# A nanobody against 4-carboxymuconolactone decarboxylase

The starting design was a 125-residue nanobody directed at 4-carboxymuconolactone decarboxylase from Rhodobacterales.

Target sequence: MSERMKQGMATRRRVLGNAHVDRAEAAKDGFDAPFQEMITEAAWGHVWSRGTITDRERSMLTIALLAGLGNDAELALHVRATANTGASREDVLEALMHVAIYAGVPRANHAIGIAKRTFEEMGAA

Starting nanobody: EVQLLESGGGLVQPGGSLRLSCAASGRTLSNYAVGWFRQAPGKGREFVATINWNGKNTYYGDSVKGRFTISRDNSKNTAYLQMNSLRAEDTAVYYCAAGGNGGYKFPNENLIHYWGQGTQVTVSS

Predicted structure:
């Protein structure tokens, strides 16, 4: 395992949580293993592991992009990840306000609904 | 400017009780998890308790579990720490902290956005 891959897996677990990563690793097989390894090294090892901005700030960027692109499942995942990255509910709202300006109010309103449901699910546990 | 203001500290005999309050201004506390940390002379800062943004999830350090209760009243923008059965080892400066949203059992100090100034609790005969 490369140093970048080791770093990527550690960062992935820090951001998404061990339970999530354990489930993803248990579901991995020969079909998708090369993709999962590439993403672990590229996304987590090369991008998320950079110290230039914080995990909190990276969460805000990621949430804004996923909301703007309409990727509901990944948006919910990254709202859950704020438990680990330290972004507040206020930070998430600020990111989604930017989505309203640059990707459209209906897109942002939809994303706010997802964020609200996700936060309620996290608070119910 | 955001301020967290602790109150309720003081001198108390072993076995006694105190209730600490943390009032926030400048930000809506219900967008954040709230935590209490303490620092005894010559020691590092120790996690005491945390409560998530809506008050439904609480976590406690092992040394205080069963004796301390964290709570919040979001309508008053305030969080509380009820400290019962106080012992000499509970003597410390207690800090209110706000950050994240409380989806994690032990938020480390890196996830904290705002700190209070601290209030002294002294347990002595």
């Amino acid at each position: 395992m490369s140093e970048r891959m080791k770093q990527g897996m550690a960062t992935r677990r820090r951001v998404l949580g061990n339970a999530h990563v354990d489930r993803a690793e248990a579901a991995k097989d020969g079909f998708d293993a090369p993709f999962q390894e590439m993403i672990t090294e590229a996304a987590w090892g090369h991008v998320w592991s950079r110290g230039t901005i914080t995990d909190r700030e990276r969460s805000m960027l990621t949430i804004a992009l996923l909301a703007g692109l309409g990727n509901d499942a990944e948006l919910a995942l990254h709202v859950r990840a704020t438990a680990n990255t330290g972004a507040s509910r206020e930070d998430v709202l600020e990111a989604l306000m930017h989505v309203a300006i640059y990707a459209g109010v209906p897109r942002a309103n939809h994303a706010i609904g997802i964020a609200k449901r996700t936060f309620e699910e996290m608070g119910a546990a | 400017e955001v301020q967290l203001l602790e109150s309720g500290g003081g001198l108390v005999q072993p076995g006694g009780s105190l209730r600490l309050s943390c009032a926030a201004s400048g930000r809506t506390l219900s967008n954040y998890a709230v935590g209490w940390f303490r620092q005894a002379p010559g020691k590092g800062r120790e996690f005491v308790a945390t409560i998530n943004w809506n008050g439904k999830n609480t976590y406690y350090g092992d040394s205080v579990k069963g004796r301390f209760t964290i709570s919040r009243d979001n309508s008053k923008n305030t969080a509380y720490l009820q400290m019962n059965s106080l012992r000499a080892e509970d003597t410390a400066v207690y800090y209110c902290a706000a950050g994240g949203n409380g989806g994690y059992k032990f938020p480390n100090e890196n996830l904290i956005h705002y700190w209070g100034q601290g209030t002294q609790v002294t347990v002595s005969s």

All structures and outcomes described here were computed, and none rests on a laboratory measurement. Residues are numbered sequentially along each chain, not by an antibody scheme.

The nanobody sat over a short target loop, Gly86 to Ser88, its flanking helices and the nearby end of the chain. In CDR1, Arg27 and Tyr32 engaged the target's Glu90, while Ser30 and Asn31 hydrogen-bonded to the target's Arg89. In CDR2, Trp53 lay against the target's Arg89, Phe119 and Glu120, and Lys56 and Asn57 reached its last few residues. CDR3 met the target loop and its surroundings through Gly100, Asn101, Leu111 and His113.

## 1. Asparagine 101 to lysine

Mutating asparagine 101 to lysine was predicted to be highly unfavorable for binding. In CDR3, Asn101 had hydrogen-bonded to the target's Thr82 and Ala87 backbone and rested against its Phe119. With lysine, no reliable pose emerged. A long, charged side chain probably fitted poorly in this partly nonpolar recess, and the starting design was kept.

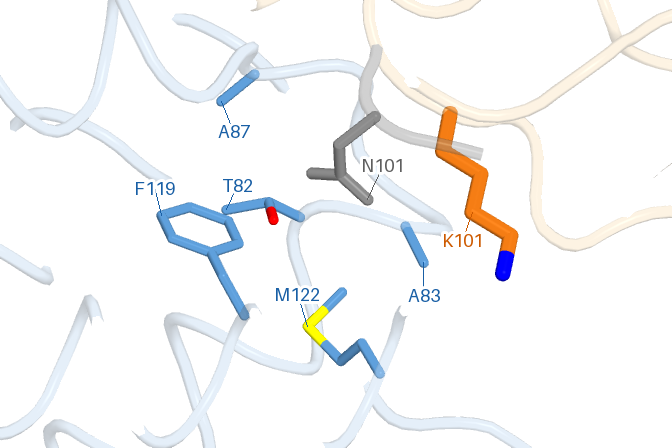
Asparagine 101 to lysine near target Thr82, Ala87 and Phe119, with the old side chain gray, the new one orange and target residues blue. Throughout, dashed lines are the polar contacts of just the one model drawn; the text follows the consensus of the predictions, so the two can differ.

## 2. Asparagine 31 to arginine

The binder with asparagine 31 changed to arginine fell far short of the starting design in predicted binding and was dropped. Asn31 had bonded to the target's Arg89, including a backbone-to-backbone link, and packed against both that residue and Glu90. The variant could not be placed with confidence. Arginine might have paired with the glutamate, but it also brought bulk and a like charge beside the target's arginine.

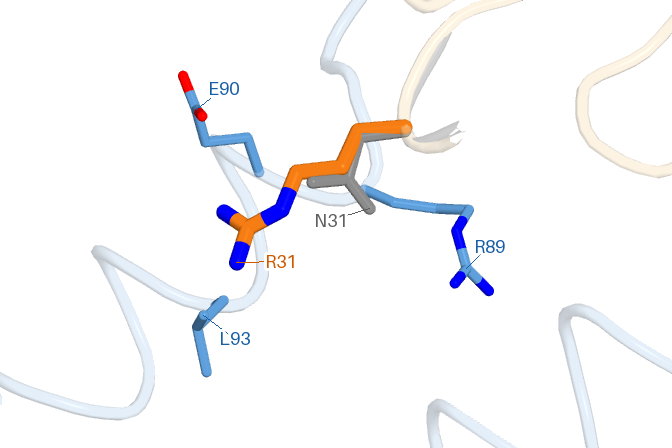
Asparagine 31 to arginine, laid onto the earlier pose beside target Arg89 and Glu90.

## 3. Glycine 100 to histidine

Changing glycine 100 to histidine seemed, in the model, to diminish affinity severely. Gly100 had formed a main-chain hydrogen bond with the target's Gly86, and the variant had no convincing binding mode. Two glycines can bring their backbones very close, an approach that a ring may have obstructed. Glycine stayed.

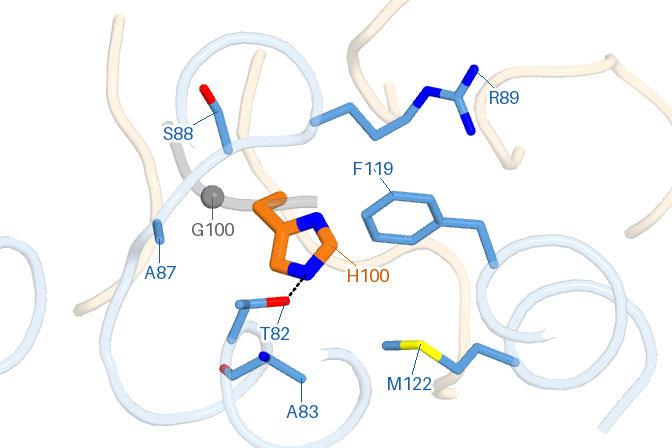
Glycine 100 to histidine, shown with target Ala87, Ser88 and Arg89.

## 4. Histidine 113 to arginine

With histidine 113 mutated to arginine, binding was predicted to be comparable. His113, in CDR3, had leaned on the target's Arg56 and bonded to its Gly86 backbone. Arginine kept the packing and traded the hydrogen bond for a salt bridge to the target's Asp91, but placed its positive charge near Arg56. Elsewhere, the binder's Leu111 gained contact with target Asn84, and its Asn101 left target Phe119. Gains and losses apparently canceled, and the mutation was not adopted.

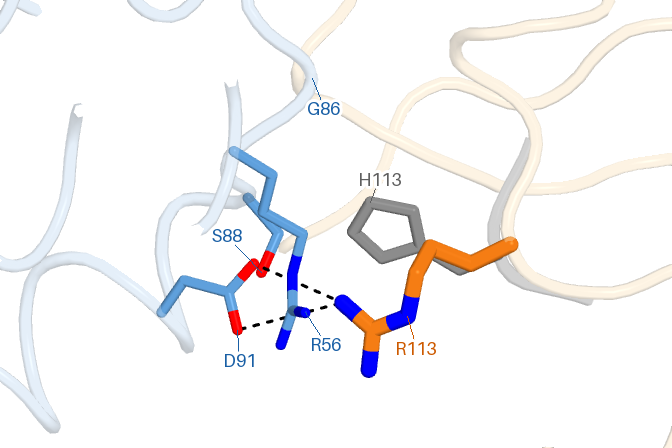
Histidine 113 to arginine among target Arg56, Gly86 and Asp91.

## 5. Asparagine 101 to histidine

For the asparagine 101 to histidine variant, predicted affinity rose. Histidine gave up the bond to the target's Ala87 but kept the one to Thr82 and added another to the Ala83 backbone. Its ring packed against target Thr82, Ala83, Arg89, Phe119 and Met122. It seemingly filled the recess better than asparagine while still offering a polar partner, which lysine's distant, charged tip may have been unable to do. This became the best design so far.

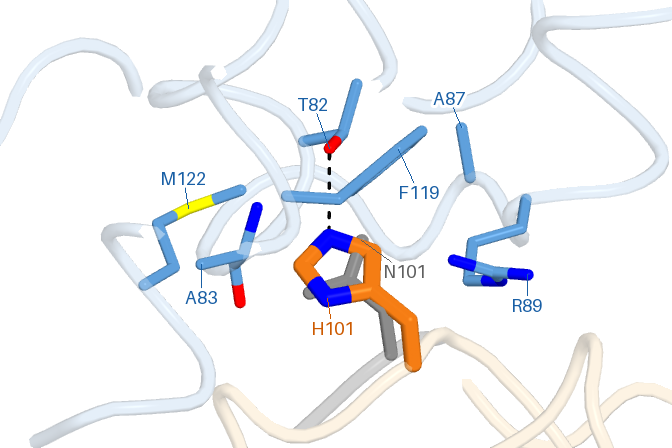
Asparagine 101 to histidine among target Thr82, Ala83, Arg89, Phe119 and Met122.

## 6. Asparagine 31 to arginine, alongside His101

Asparagine 31 to arginine was evaluated on the new background, and the prediction was strongly unfavorable. Asn31's close fit against the target's Arg89 and Glu90 again gave way to an uncertain pose. The extra packing in CDR3 evidently could not compensate, so Asn31 remained.

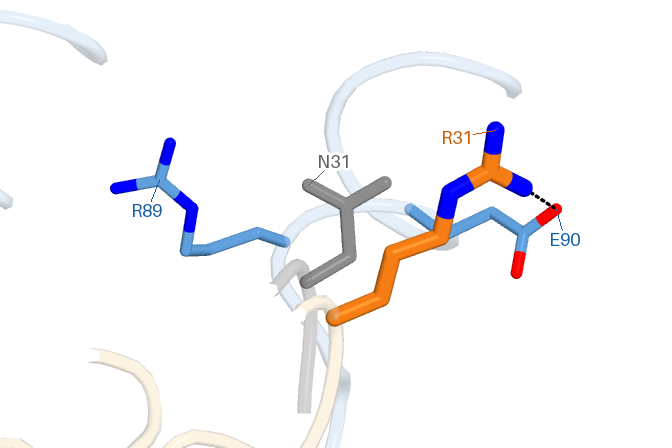
Asparagine 31 to arginine next to target Arg89 and Glu90.

## 7. Arginine 27 to tyrosine

The binder carrying arginine 27 to tyrosine roughly matched the best design so far in computed binding. Arg27 had formed a salt bridge with the target's Glu90, which tyrosine only grazed. Meanwhile, the binder's Tyr104 and Lys105 picked up contacts with target Met122 and Asn84, respectively, and its His101 lost the bond to target Ala83. Either the salt bridge contributed little or the new contacts offset its loss. Arg27 was retained.

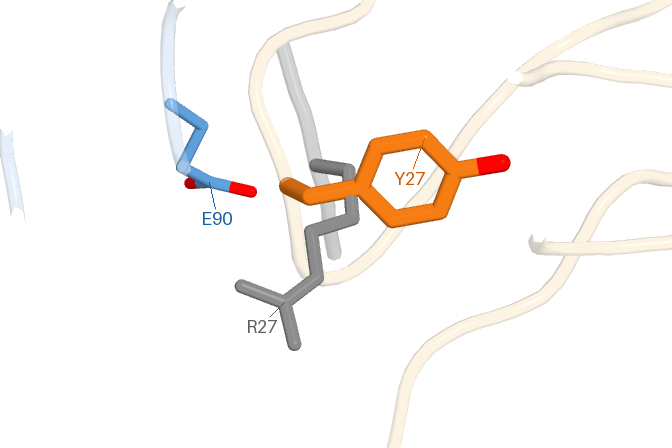
Arginine 27 to tyrosine beside target Glu90.

## 8. Glycine 103 to tryptophan

Mutating glycine 103 to tryptophan appeared to reduce modelled affinity. Gly103 had only brushed the target's Ala83, and tryptophan found no lasting contact. The binder's Gly100 lost its bond to target Gly86, while its His101 lost both the bond to target Ala83 and the packing on target Arg89. Glycine may have allowed a CDR3 shape that positioned these neighbors, and it was kept.

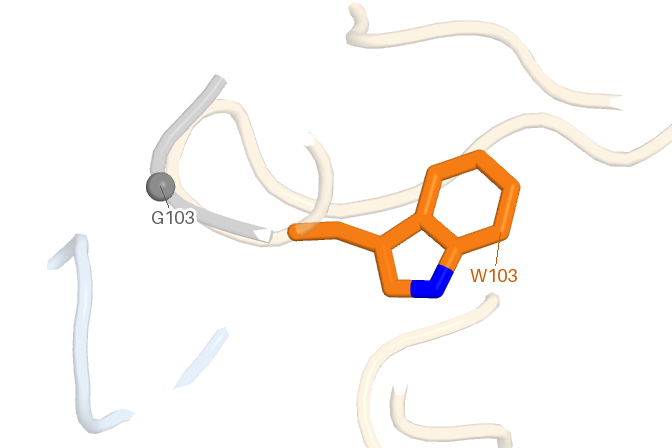
Glycine 103 to tryptophan, with the old binder laid onto the new pose and no target residue near enough to draw.

## 9. Histidine 101 to phenylalanine

If histidine 101 became phenylalanine, binding was expected to be much poorer. His101 had combined broad packing with hydrogen bonds to the target's Thr82 and Ala83. Phenylalanine scarcely reached Ala83, and the bond between binder Gly100 and target Gly86 disappeared too. Taken with asparagine and lysine, this suggested that the recess needed a compact side chain able to hydrogen-bond, and that a ring alone was insufficient. His101 stayed.

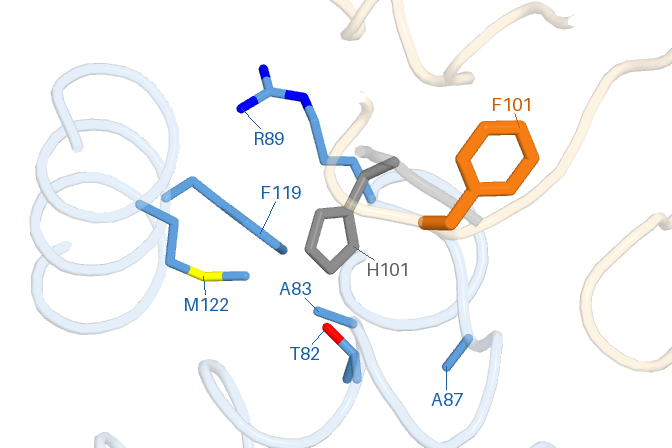
Histidine 101 to phenylalanine, shown with target Thr82, Ala83, Phe119 and Met122.

## 10. Asparagine 31 to threonine

For the asparagine 31 to threonine variant, computed affinity fell sharply. Threonine still touched the target's Glu90 but lost all of asparagine's interactions with Arg89. The binder's Tyr32 also stopped packing on target Glu90, although its Tyr104 gained contact with target Met122. Since both a long, charged replacement and a small, branched one had fared badly, asparagine's particular shape and bonding geometry probably mattered. The mutation was discarded.

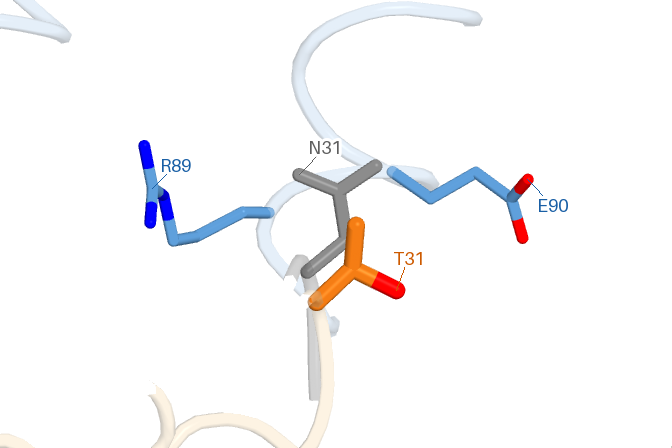
Asparagine 31 to threonine against target Arg89 and Glu90.

## 11. Asparagine 52 to aspartate

Asparagine 52 to aspartate was assessed as unfavorable for predicted binding and was not kept. Either residue at this CDR2 position made only glancing contact with the target's Gly123, so direct contacts did not explain the result. The binder's His101 did lose its packing on target Thr82 and its bond to target Ala83, hinting at an indirect effect of adding a charge and removing a hydrogen-bond donor.

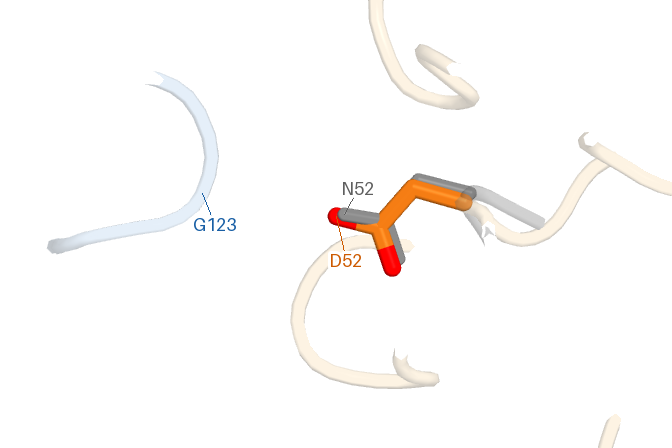
Asparagine 52 to aspartate near target Gly123.

## 12. Histidine 113 to alanine

The binder with histidine 113 mutated to alanine was predicted to underperform the best design so far by a wide margin. Alanine replaced neither the packing on the target's Arg56 nor the bond to its Gly86, and the binder's Gly100 lost hold of Gly86 as well. Because arginine had been tolerated, the position seemed to need a polar side chain long enough to reach the target. His113 remained.

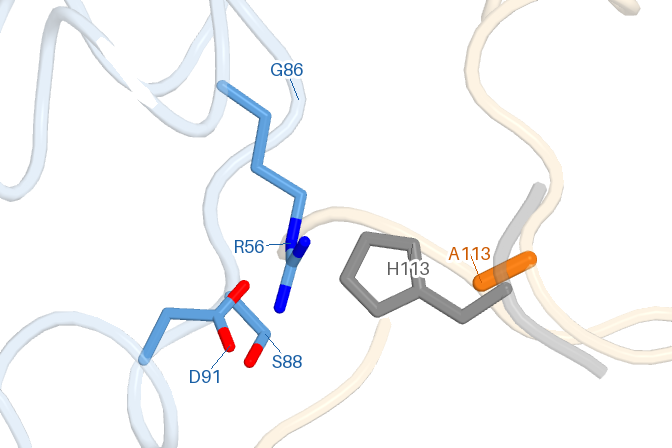
Histidine 113 to alanine, shown with target Arg56, Gly86, Ser88 and Asp91.

## 13. Serine 30 to glycine

Changing serine 30 to glycine seemed to enhance computed affinity. Ser30 had made a backbone hydrogen bond to the target's Arg89, whereas glycine hardly met that residue, and the binder's His101 lost its bond to target Ala83. The contacts therefore did not account for the gain, though glycine's backbone freedom may have eased strain in CDR1. The design with Gly30 and His101 became the best so far.

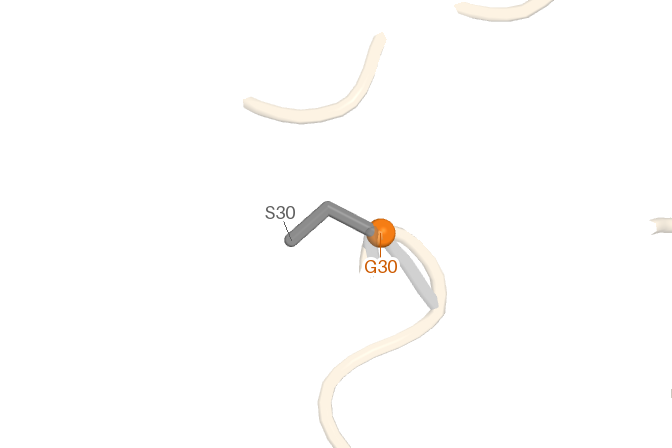
Serine 30 to glycine, with no target residue close enough to be shown.

## 14. Tyrosine 32 to lysine

If tyrosine 32 was changed to lysine, binding was predicted to be far weaker. Tyr32 had lain against the target's Ser88 and Glu90 and hydrogen-bonded to the glutamate. The variant yielded no dependable pose. Although lysine's charge complemented the glutamate, a flexible chain presumably could not replace a flat ring with a firmly positioned hydroxyl. Tyr32 was kept.

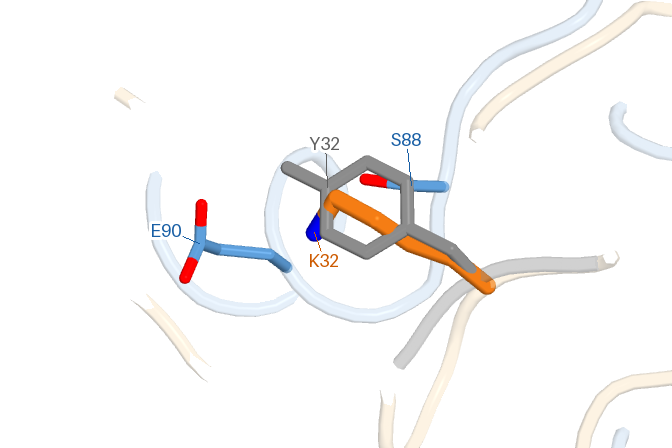
Tyrosine 32 to lysine, superposed on the earlier pose with target Ser88 and Glu90.

## 15. Glycine 100 to leucine

For the glycine 100 to leucine variant, expected affinity dropped steeply. Gly100 had been bonded to the target's Gly86 backbone, but with leucine the binder's placement became uncertain. A nonpolar side chain thus did no better than histidine, pointing to a lack of room or a backbone shape that favored glycine. The mutation was set aside.

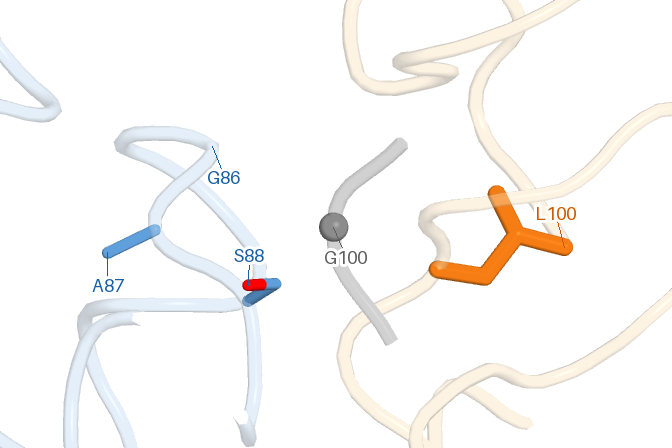
Glycine 100 to leucine beside target Gly86, Ala87 and Ser88.

## 16. Asparagine 57 to glutamine

Asparagine 57 to glutamine was evaluated, and its predicted effect on binding was favorable. By this stage, Asn57 in CDR2 was bonded to the target's Gly123 backbone. Glutamine, one methylene longer, packed on that glycine and bonded to the backbones of target Met122 and Ala124. The binder's Asn52 gained a bond to target Gly123 and its Lys56 settled against target Ala125, while its His101 lost some packing on target Thr82. The longer reach probably secured the target's chain end better, and Gln57 was carried forward.

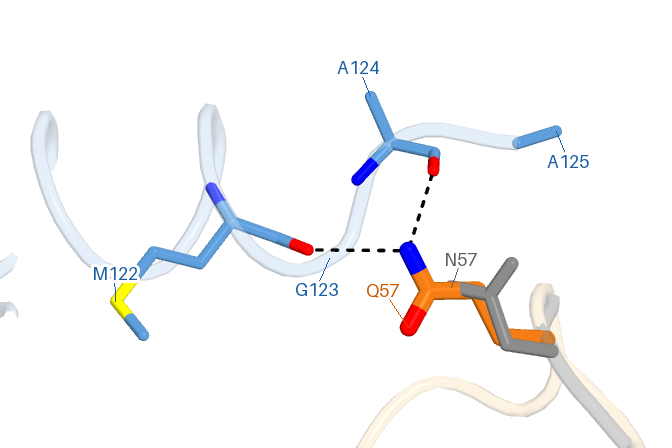
Asparagine 57 to glutamine alongside target Met122, Gly123, Ala124 and Ala125.

## 17. Histidine 113 to alanine, alongside Gly30 and Gln57

The binder with histidine 113 to alanine underperformed the best design so far in predicted binding, though less severely than on the earlier background. His113 had been packing on the target's Ser88 as well as Arg56 and bonding to its Gly86. Alanine made no persistent contact. The intervening mutations may have cushioned the loss, but histidine was still preferred and was retained.

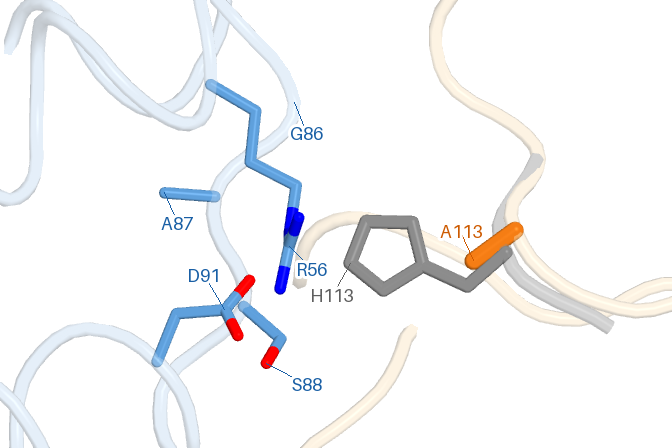
Histidine 113 to alanine near target Arg56, Gly86 and Ser88.

## What the target wanted from a binder

The best design overall was design 16, combining serine 30 to glycine, asparagine 57 to glutamine and asparagine 101 to histidine. It was predicted to bind far better than the starting nanobody, with a confidently modelled interface.

Final nanobody: EVQLLESGGGLVQPGGSLRLSCAASGRTLGNYAVGWFRQAPGKGREFVATINWNGKQTYYGDSVKGRFTISRDNSKNTAYLQMNSLRAEDTAVYYCAAGGHGGYKFPNENLIHYWGQGTQVTVSS

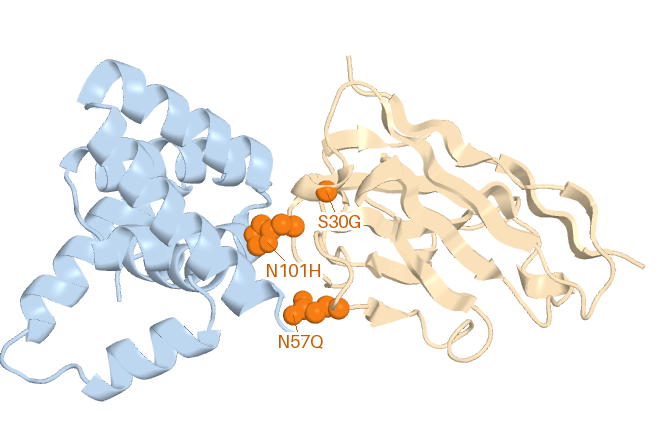
The final complex, with the target pale blue, the binder pale orange and the side chains that differ from the start as orange spheres.

The predictions favored a compact, polar ring at binder position 101, where histidine bonded to the target's Thr82 and packed among its Ala83, Arg89, Phe119 and Met122. They also favored Asn31 and Tyr32 against the target's Ser88 to Glu90 stretch, and a sizable polar residue at 113, either histidine or arginine. Glutamine at 57 suited the backbone at the target's chain end, supported by the binder's Asn52. Trp53 packed against the target in both the first and final designs, but was never varied.

Glycine was preferred at binder positions 30, 100 and 103, while the salt bridge from Arg27 appeared replaceable. The predictions argued against bulk at 100 or 103, lysine or phenylalanine at 101, arginine or threonine at 31, lysine at 32, aspartate at 52 and alanine at 113. Overall, they favored close shape fit and well-placed neutral hydrogen bonds over added charge.